# Engineering an antibody against a FeoA-like domain

An arginine on a β-strand stood at the heart of the binding site, with acidic side chains and an exposed tyrosine nearby. It belonged to the target, a ferrous iron transporter FeoA-like domain-containing protein.

Target sequence: MKLEDMKCGDTATVVTVSGSGQLRKRVLDLGLTRGTEVKMIRIAPLGDPVEIELRGYRLTVRKTEASVIELENLVSASDRTESGEAAL

Starting antibody Fv: VH: QVQLVQSGAEVKKPGASVKVSCKGSGYTFTEYYIHWVRQAPGQRLEWIGEITTNIGETYYNQKFKGRVTLTVDISASTAYMELSSLRSEDTAVYYCARDSVFGRRRIPIVVWGQGTLVTVSS VL: DVVMTQSPLSLPVTPGEPASISCRSSQSLPAVEGIYLLNWYLQKPGQSPQLLIYGASNRFSGVPDRFSGSGSGTDFTLKISRVEAEDVGVYYCMQGGARPYTFGQGTKVEIK

Here is the predicted structure of the unmutated complex.
């Protein structure tokens, strides 16, 4: 699945960044490398841009960038337990 | 014209709880997140936690684990901080603060409320 | 936790003279697109803190250009090119790169 498929509150892990050229380089330079955990924080009304958290900071990602980021281990917000603490 | 307006000063006894409100205006409440920061007399500023207003997720400074609860009422554009089991060292001014977005990045703690003095005394 | 250390803690200045405040972090702060998550605030007497500089070097809207920020990694500096009477107060740095977010001790700037 891809970053663009996440809903607010979902978490997942980056598997790979597809494509080539400047788009791929730009995405990797944002820190979206293999094994990075991401959380979807906010999605603009048309799905572009989206806002994610990684490594404790937040940044926006364009839809074109989100479409090339492949993920695994998706956990939806609705699947989380009753814990009220951050960092779950 | 962005404003954060906090509830008034509180005097509490040890062991009580306090709930401070922070009403946001001049912006879309769910587009910006709320942080809470306190300042005890003569001490540095101390981050308490944050709440992502659109999804209600919270992040707490471990120092306050188990005693602080952050909530929002989206329909009232208001954030709340509740601190329980109060001690004399919790005497401080408590601030709410809103983030902002600059370029791609969300910058924490940009716009500040006026502060709420909480005094804990026997 | 990332410890933020300011120097000096007290800074008496003559109006019209420059001032410089150092902020050092116990760990390298993360940079996103070359921008460090380091803010500077001024707390004037009896007021809430107000943002001066974000991202180590970017002036917040309405902040006079006599204020400038610089630095990278662990070492950051706030400079005031010509101190004015309205600049008195306590200056704080804050890192926003790792939770919990942490502030320096503060630097009290006062006119002598």
């Amino acid at each position: 699945m891809k970053l663009e498929d996440m809903k607010c509150g979902d978490t997942a892990t980056v598997v790979t960044v597809s494509g080539s050229g400047q788009l791929r380089k730009r995405v990797l330079d944002l820190g979206l490398t293999r094994g990075t955990e991401v959380k979807m924080i906010r999605i603009a009304p048309l799905g572009d841009p989206v806002e994610i958290e990684l490594r404790g900071y937040r940044l926006t990602v364009r839809k074109t960038e989100a479409s090339v980021i492949e993920l695994e281990n998706l956990v939806s917000a609705s699947d989380r337990t009753e814990s009220g603490e951050a960092a779950l | 014209q962005v404003q954060l307006v906090q509830s008034g000063a509180e005097v509490k006894k040890p062991g009580a709880s306090v709930k401070v409100s922070c009403k946001g205006s001049g912006y879309t409440f769910t587009e910006y997140y709320i942080h809470w920061v306190r300042q005890a007399p003569g001490q540095r500023l101390e981050w308490i936690g944050e709440i992502t207003t659109n999804i209600g997720e919270t992040y707490y400074n471990q120092k306050f684990k188990g005693r602080v609860t952050l909530t929002v009422d989206i329909s009232a554009s208001t954030a709340y901080m509740e601190l329980s089991s109060l001690r004399s060292e919790d005497t401080a001014v408590y601030y709410c603060a809103r983030d902002s977005v600059f370029g791609r990045r969300r910058i924490p703690i940009v716009v500040w409320g006026q502060g709420t003095l909480v005094t804990v005394s026997s | 936790d990332v410890v933020m250390t300011q120097s000096p803690l007290s800074l008496p200045v003559t109006p019209g003279e420059p001032a410089s405040i150092s902020c050092r972090s116990s760990q390298s702060l993360p940079a996103v697109e070359g921008i460090y998550l380091l803010n500077w605030y001024l707390q004037k007497p009896g007021q809430s803190p107000q943002l001066l500089i974000y991202g180590a070097s970017n002036r917040f809207s309405g902040v006079p250009d006599r204020f400038s920020g610089s630095g990278s990694g662990t070492d950051f500096t706030l400079k005031i090119s010509r101190v004015e009477a309205e600049d008195v107060g306590v200056y704080y740095c804050m890192q926003g790169g790792a939770r919990p977010y942490t502030f320096g001790q503060g630097t009290k700037v006062e006119i002598k």

All structures and binding outcomes here were computed, not measured. Antibody residues carry the prefix VH or VL, while unprefixed residues, such as that arginine, R58, are the target's. Numbering is sequential along each chain. Each mutant was built from and compared with the running best, initially the starting design.

## 1. VH R106Q

VH R106Q lowered predicted affinity. In CDR-H3, the arginine had formed a salt bridge with E51 and lain against R58, their backbones hydrogen-bonded. The mutant could not be placed reliably, but glutamine's lack of a charge to pair with E51 offered a likely explanation.

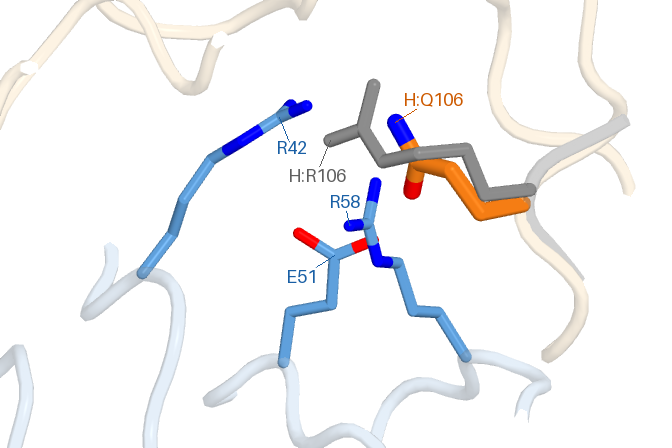
VH R106Q is shown with the old side chain gray, the new one orange, and target residues R42, E51 and R58 blue. These views use one predicted model apiece and draw its polar contacts as dashes; the discussion ignores those that don't recur across predictions.

## 2. VH R104G

With VH R104G, the modelled interaction became much weaker. This CDR-H3 arginine, though close to the positive R26, had rested on L30, hydrogen-bonded to the T60 backbone and paired with E65. No dependable pose emerged; glycine presumably surrendered the side-chain contacts and loosened the loop.

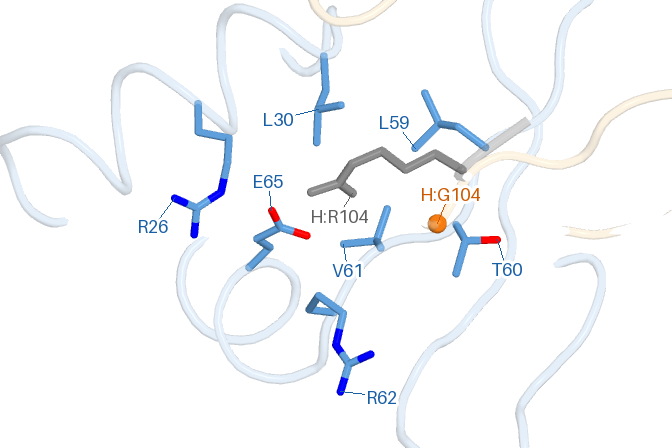
VH R104G is shown with R26, L30, T60 and E65.

## 3. VH R104Y and VH R106N

Combining VH R104Y with VH R106N gave far lower predicted affinity. Both replacements were neutral and could not reproduce the salt bridges to E65 and E51. Their own contacts remained uncertain, as did each edit's share of the loss.

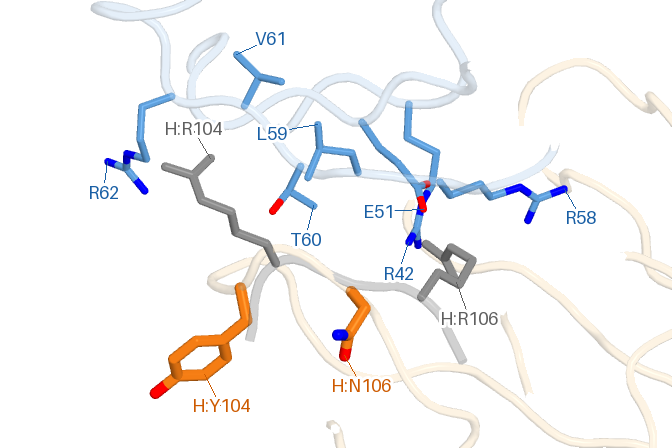
VH R104Y and VH R106N appear near E51, R58 and T60.

## 4. VH R104K and VH R106G

VH R104K and VH R106G together greatly weakened the modelled interaction. Lysine kept the charge that had faced E65, while glycine removed the side chain that had met E51 and R58. Without a reliable structure or a separate mutant, lysine's adequacy stayed unknown.

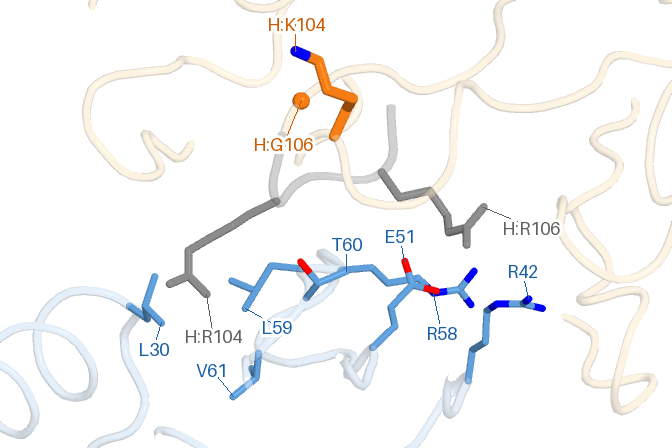
VH R104K and VH R106G are laid onto the earlier design's pose, beside L30, E51, R58 and T60.

## 5. VH E57H and VL Y101I

Predicted affinity was much lower with VH E57H and VL Y101I. The CDR-H2 glutamate had formed salt bridges with K39 and R80, whereas the CDR-L3 tyrosine had only grazed G56. Losing the acid seemed the likelier cause, although the edits were not separated and the pose was unresolved.

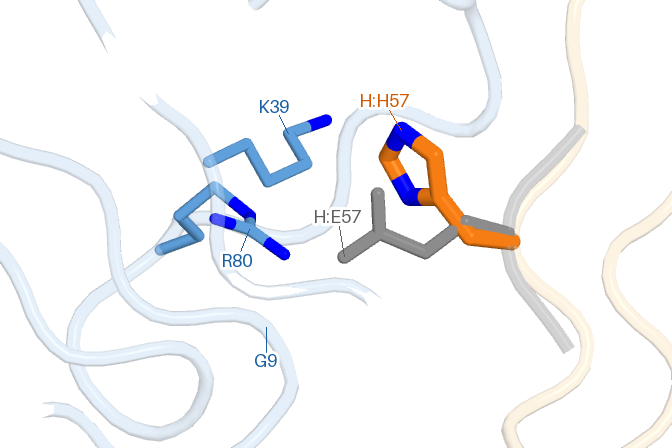
VH E57H is laid onto the earlier design's pose, near G9, K39 and R80.

## 6. VH Y33W and VL L37V

The mutant carrying VH Y33W and VL L37V had a weaker modelled interaction. The CDR-H1 tyrosine had contacted I41 and R58 and hydrogen-bonded to E51; the CDR-L1 leucine had leaned on Y57. Tryptophan's bulk or valine's shorter reach could have mattered, but no trustworthy pose distinguished them.

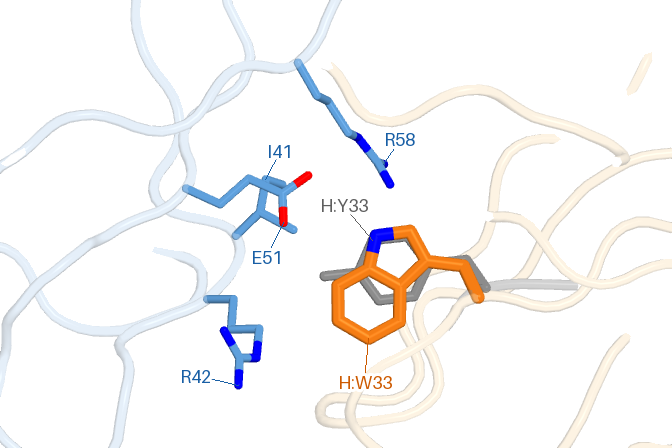
VH Y33W is shown among I41, R42, E51 and R58.

## 7. VH Y59A and VH R106E

VH Y59A with VH R106E sharply lowered predicted affinity. Alanine removed the CDR-H2 hydroxyl that had bonded to K39 and E53, and glutamate reversed the charge facing E51. Repulsion was plausible, though the mutant's placement was uncertain. The starting design remained the running best.

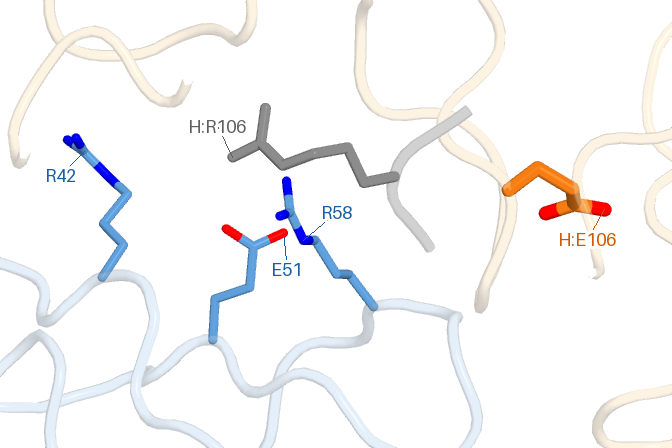
VH R106E is laid onto the earlier design's pose, beside R42, E51 and R58.

## 8. VH R105I

VH R105I made the modelled interaction much stronger. This CDR-H3 arginine had only brushed R58. Isoleucine made similarly light contact with R58 and L59, and VH Y59 lost its hydrogen bond to E53, so the contacts did not explain the gain. Removing an unpaired positive charge near R58 may have helped. The mutant became the running best.

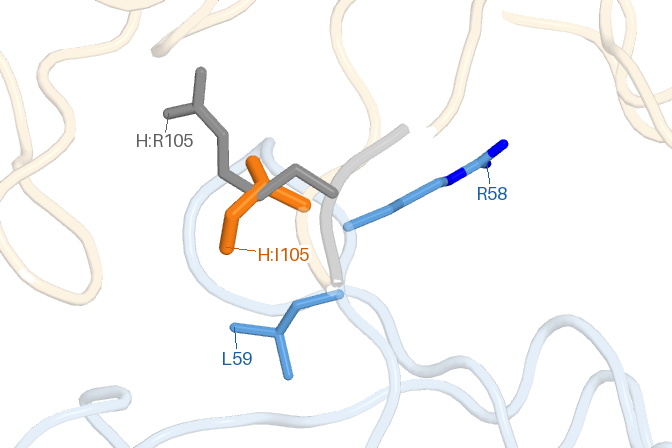
VH R105I is shown beside R58 and L59.

## 9. VL E33L and VL G97R

Predicted affinity was higher with VL E33L and VL G97R. In CDR-L1, leucine kept glutamate's contact with L30 while offering a more suitable nonpolar surface. In CDR-L3, where glycine had made only glancing contact, arginine hydrogen-bonded to the R55 backbone and lay against Y57, which lost its packing with VL P30 and VL L37. Either edit could have supplied the gain, and both were carried forward.

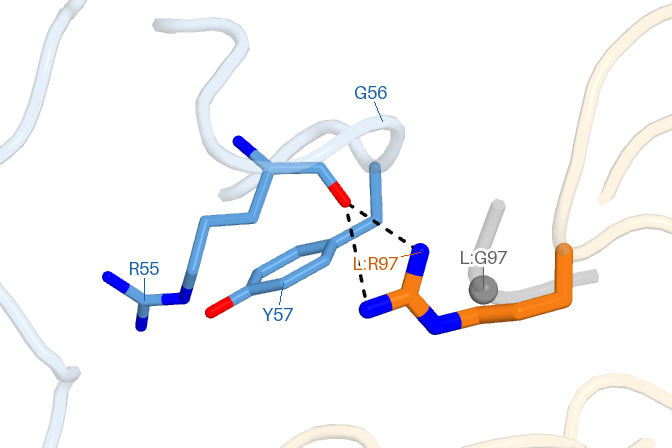
VL G97R is shown with R55, G56 and Y57.

## 10. VH R104N and VL R97L

The pairing of VH R104N and VL R97L weakened the modelled interaction. Asparagine preserved the hydrogen bonds to T60 but lost the E65 salt bridge and the packing against L30 and L59. Leucine covered G56 and Y57 without bonding to R55. Neighboring residues gained contacts with Y57 and L59, apparently too little to compensate.

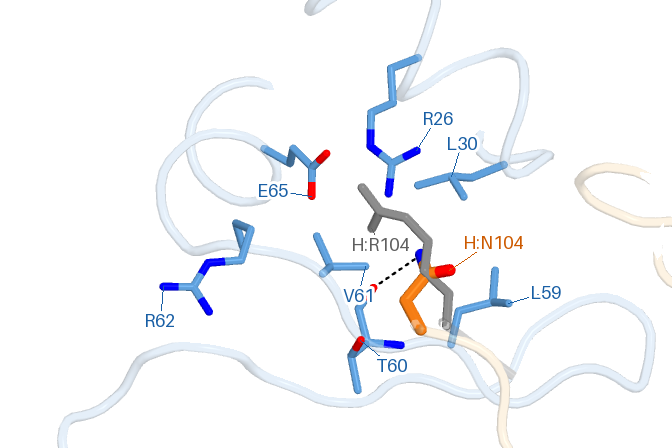
VH R104N appears with L30, L59, T60 and E65.

## 11. VH I105F and VL F60A

Introducing VH I105F and VL F60A lowered predicted affinity. The new phenylalanine settled against L59, where isoleucine had merely skimmed R58. The CDR-L2 position made no lasting target contact before or after. The contacts left the loss unexplained; either edit might have disturbed the antibody's own loops.

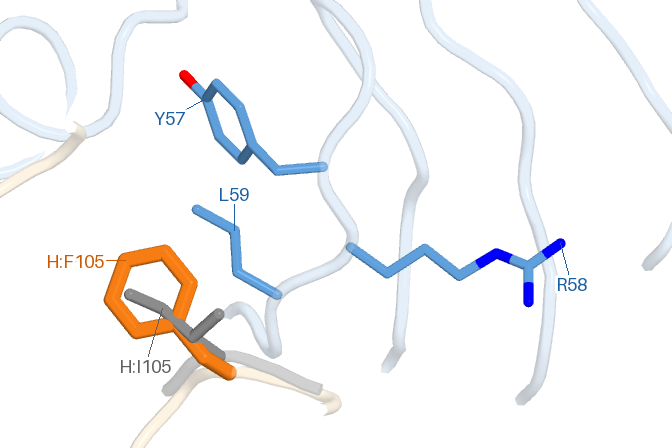
VH I105F is shown near Y57, R58 and L59.

## 12. VH Y59E

VH Y59E left predicted affinity about the same. The hydrogen bond to K39 disappeared, and glutamate sat near the similarly charged E53. Nearby positive residues may have offset these apparent costs. The running best kept its tyrosine.

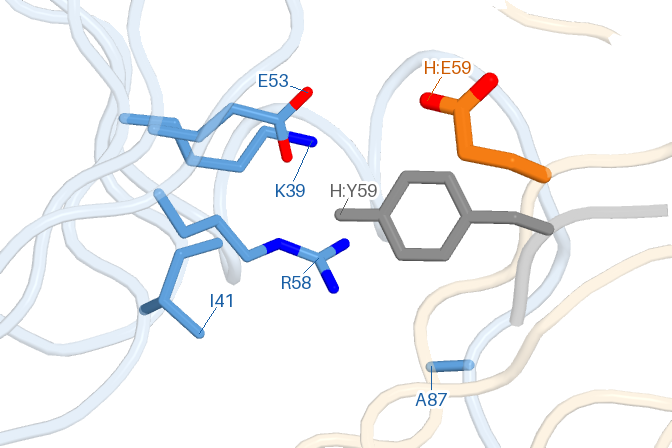
VH Y59E is shown with K39, I41, E53 and R58.

## 13. VH N54D and VL V32M

The modelled interaction was essentially unchanged in strength by VH N54D and VL V32M. In CDR-H2, aspartate exchanged a hydrogen bond to the I41 backbone for a salt bridge with R42. In CDR-L1, methionine retained contact with Y57 and also reached L54.

Elsewhere, contacts formed with R42 and Y57, while VH Y33 lost its bond to E51 and VH I55 its packing against C8. Gains and losses may have cancelled, and neither edit was kept.

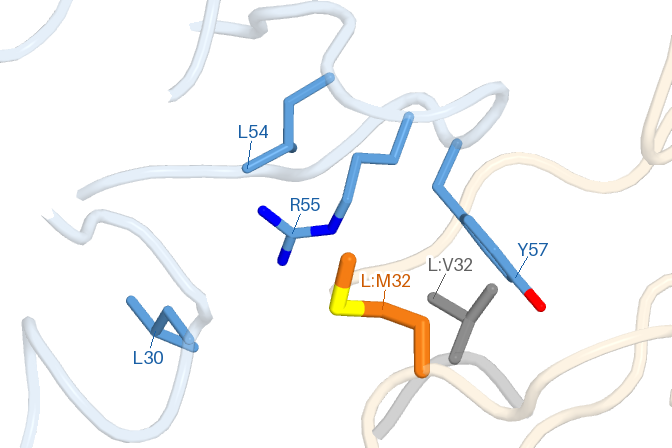
VL V32M appears among L30, L54, R55 and Y57.

## 14. VH N54L and VH R104V

With VH N54L and VH R104V, predicted affinity was far lower. Leucine gave up the bond to I41 and scarcely reached R42. Valine retained backbone pairing with T60 but lost arginine's contacts with L30, L59 and E65. Despite gains elsewhere with K39, E51 and E53, nonpolar side chains seemed poor substitutes at one or both positions.

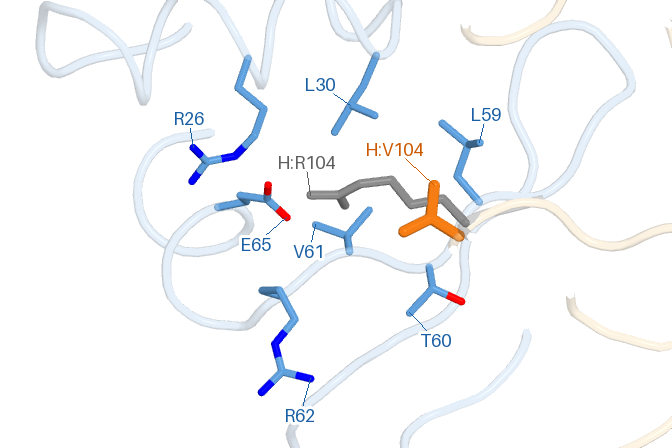
VH R104V is shown with L30, L59, T60 and E65.

## 15. VH N54Y

VH N54Y weakened the modelled interaction. Tyrosine lay against C8 and R42 and hydrogen-bonded to the backbone of I43 instead of I41. Since the added packing brought no benefit, a compact polar residue probably suited this position better, consistent with the earlier tolerance of aspartate.

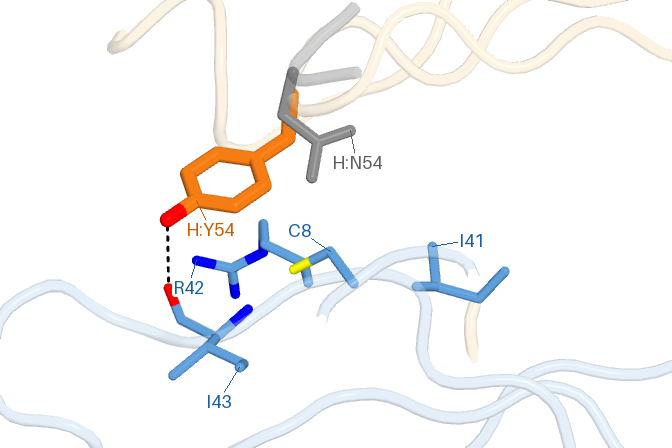
VH N54Y is shown beside C8, I41, R42 and I43.

## 16. VH Y33D and VH V101I

Together, VH Y33D and VH V101I strengthened the modelled interaction. Aspartate replaced tyrosine's packing and its bond to E51 with salt bridges to R42 and R58. The backbones of VH T30 and VH Y32 also gained hydrogen bonds to R42, and VH T52 bonded to R58.

In CDR-H3, isoleucine only grazed E51 and T60, as valine had. Charge complementarity was thus the likelier explanation, although no mutant isolated it. Both edits entered the running best.

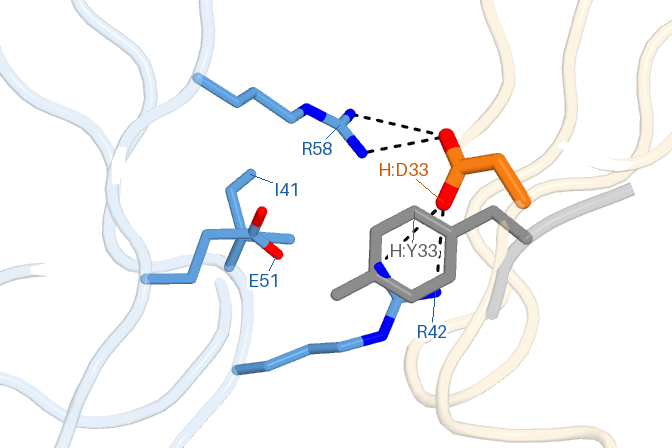
VH Y33D appears with I41, R42, E51 and R58.

## 17. VL V32S

Lower predicted affinity followed VL V32S. Serine still touched Y57, but offered its ring less nonpolar surface than valine, a plausible reason for the loss. Packing also shifted elsewhere: VH R104 gained contact with L59 and VH I105 with Y57, while VL R97 lost contact with Y57 and VH I55 with C8.

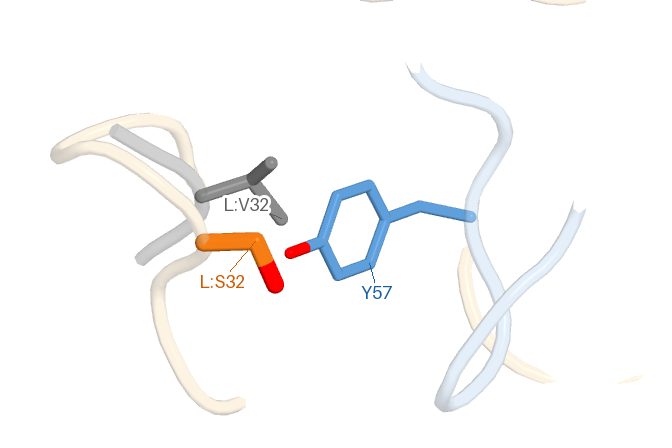
VL V32S is shown beside Y57.

## 18. VH R104G and VL Y101P

The modelled interaction became weaker with VH R104G and VL Y101P. Glycine kept only the backbone pairing with T60, giving up L30 and E65, and proline lost tyrosine's faint contact with G56. The pose shifted, and R58 lost its salt bridge with VH E50 and its hydrogen bond with VH Y59. The glycine edit had been harmful alone in mutant 2 and probably contributed again.

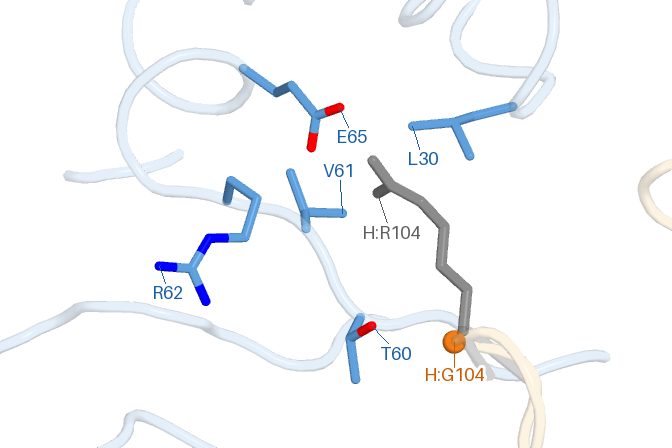
VH R104G is shown with L30, T60, R62 and E65.

## The final design

Mutant 16 was the overall best, with a confidently modelled interface and far higher predicted affinity than the start. It carried VH Y33D, VH V101I, VH R105I, VL E33L and VL G97R.

Final sequences: VH: QVQLVQSGAEVKKPGASVKVSCKGSGYTFTEYDIHWVRQAPGQRLEWIGEITTNIGETYYNQKFKGRVTLTVDISASTAYMELSSLRSEDTAVYYCARDSIFGRIRIPIVVWGQGTLVTVSS VL: DVVMTQSPLSLPVTPGEPASISCRSSQSLPAVLGIYLLNWYLQKPGQSPQLLIYGASNRFSGVPDRFSGSGSGTDFTLKISRVEAEDVGVYYCMQGRARPYTFGQGTKVEIK

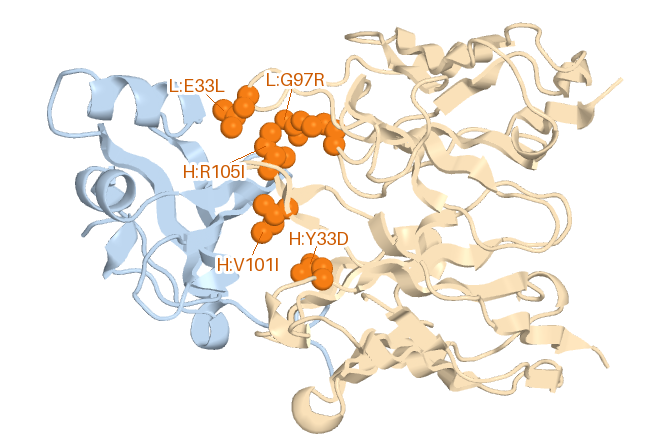
The whole final complex is shown with the target pale blue, the antibody pale orange, and side chains that differ from the start as orange spheres.

## What the predictions favored

In CDR-H3, the predictions favored arginine at VH 104 and VH 106, where the backbone paired with T60 and R58 and the side chains reached E65 and E51. Between them, VH 105 did much better as isoleucine than as arginine.

Acids suited the target's basic residues: VH D33 faced R42 and R58, VH E50 faced R58, and VH E57 faced K39 and R80. A small polar residue suited VH 54, while VH 59 tolerated glutamate. On VL, the favored arrangement placed nonpolar VL V32 against Y57 and VL L33 against L30, with VL R97 reaching the R55 backbone. Support for the three acids, VL L33 and VL R97 came only from paired edits or modelled contacts.

The predictions argued against replacing VH R104 or VH R106, putting a bulky ring at VH 54, or making VL 32 small and polar. They generally favored matching the target's local charge over simply adding contact surface.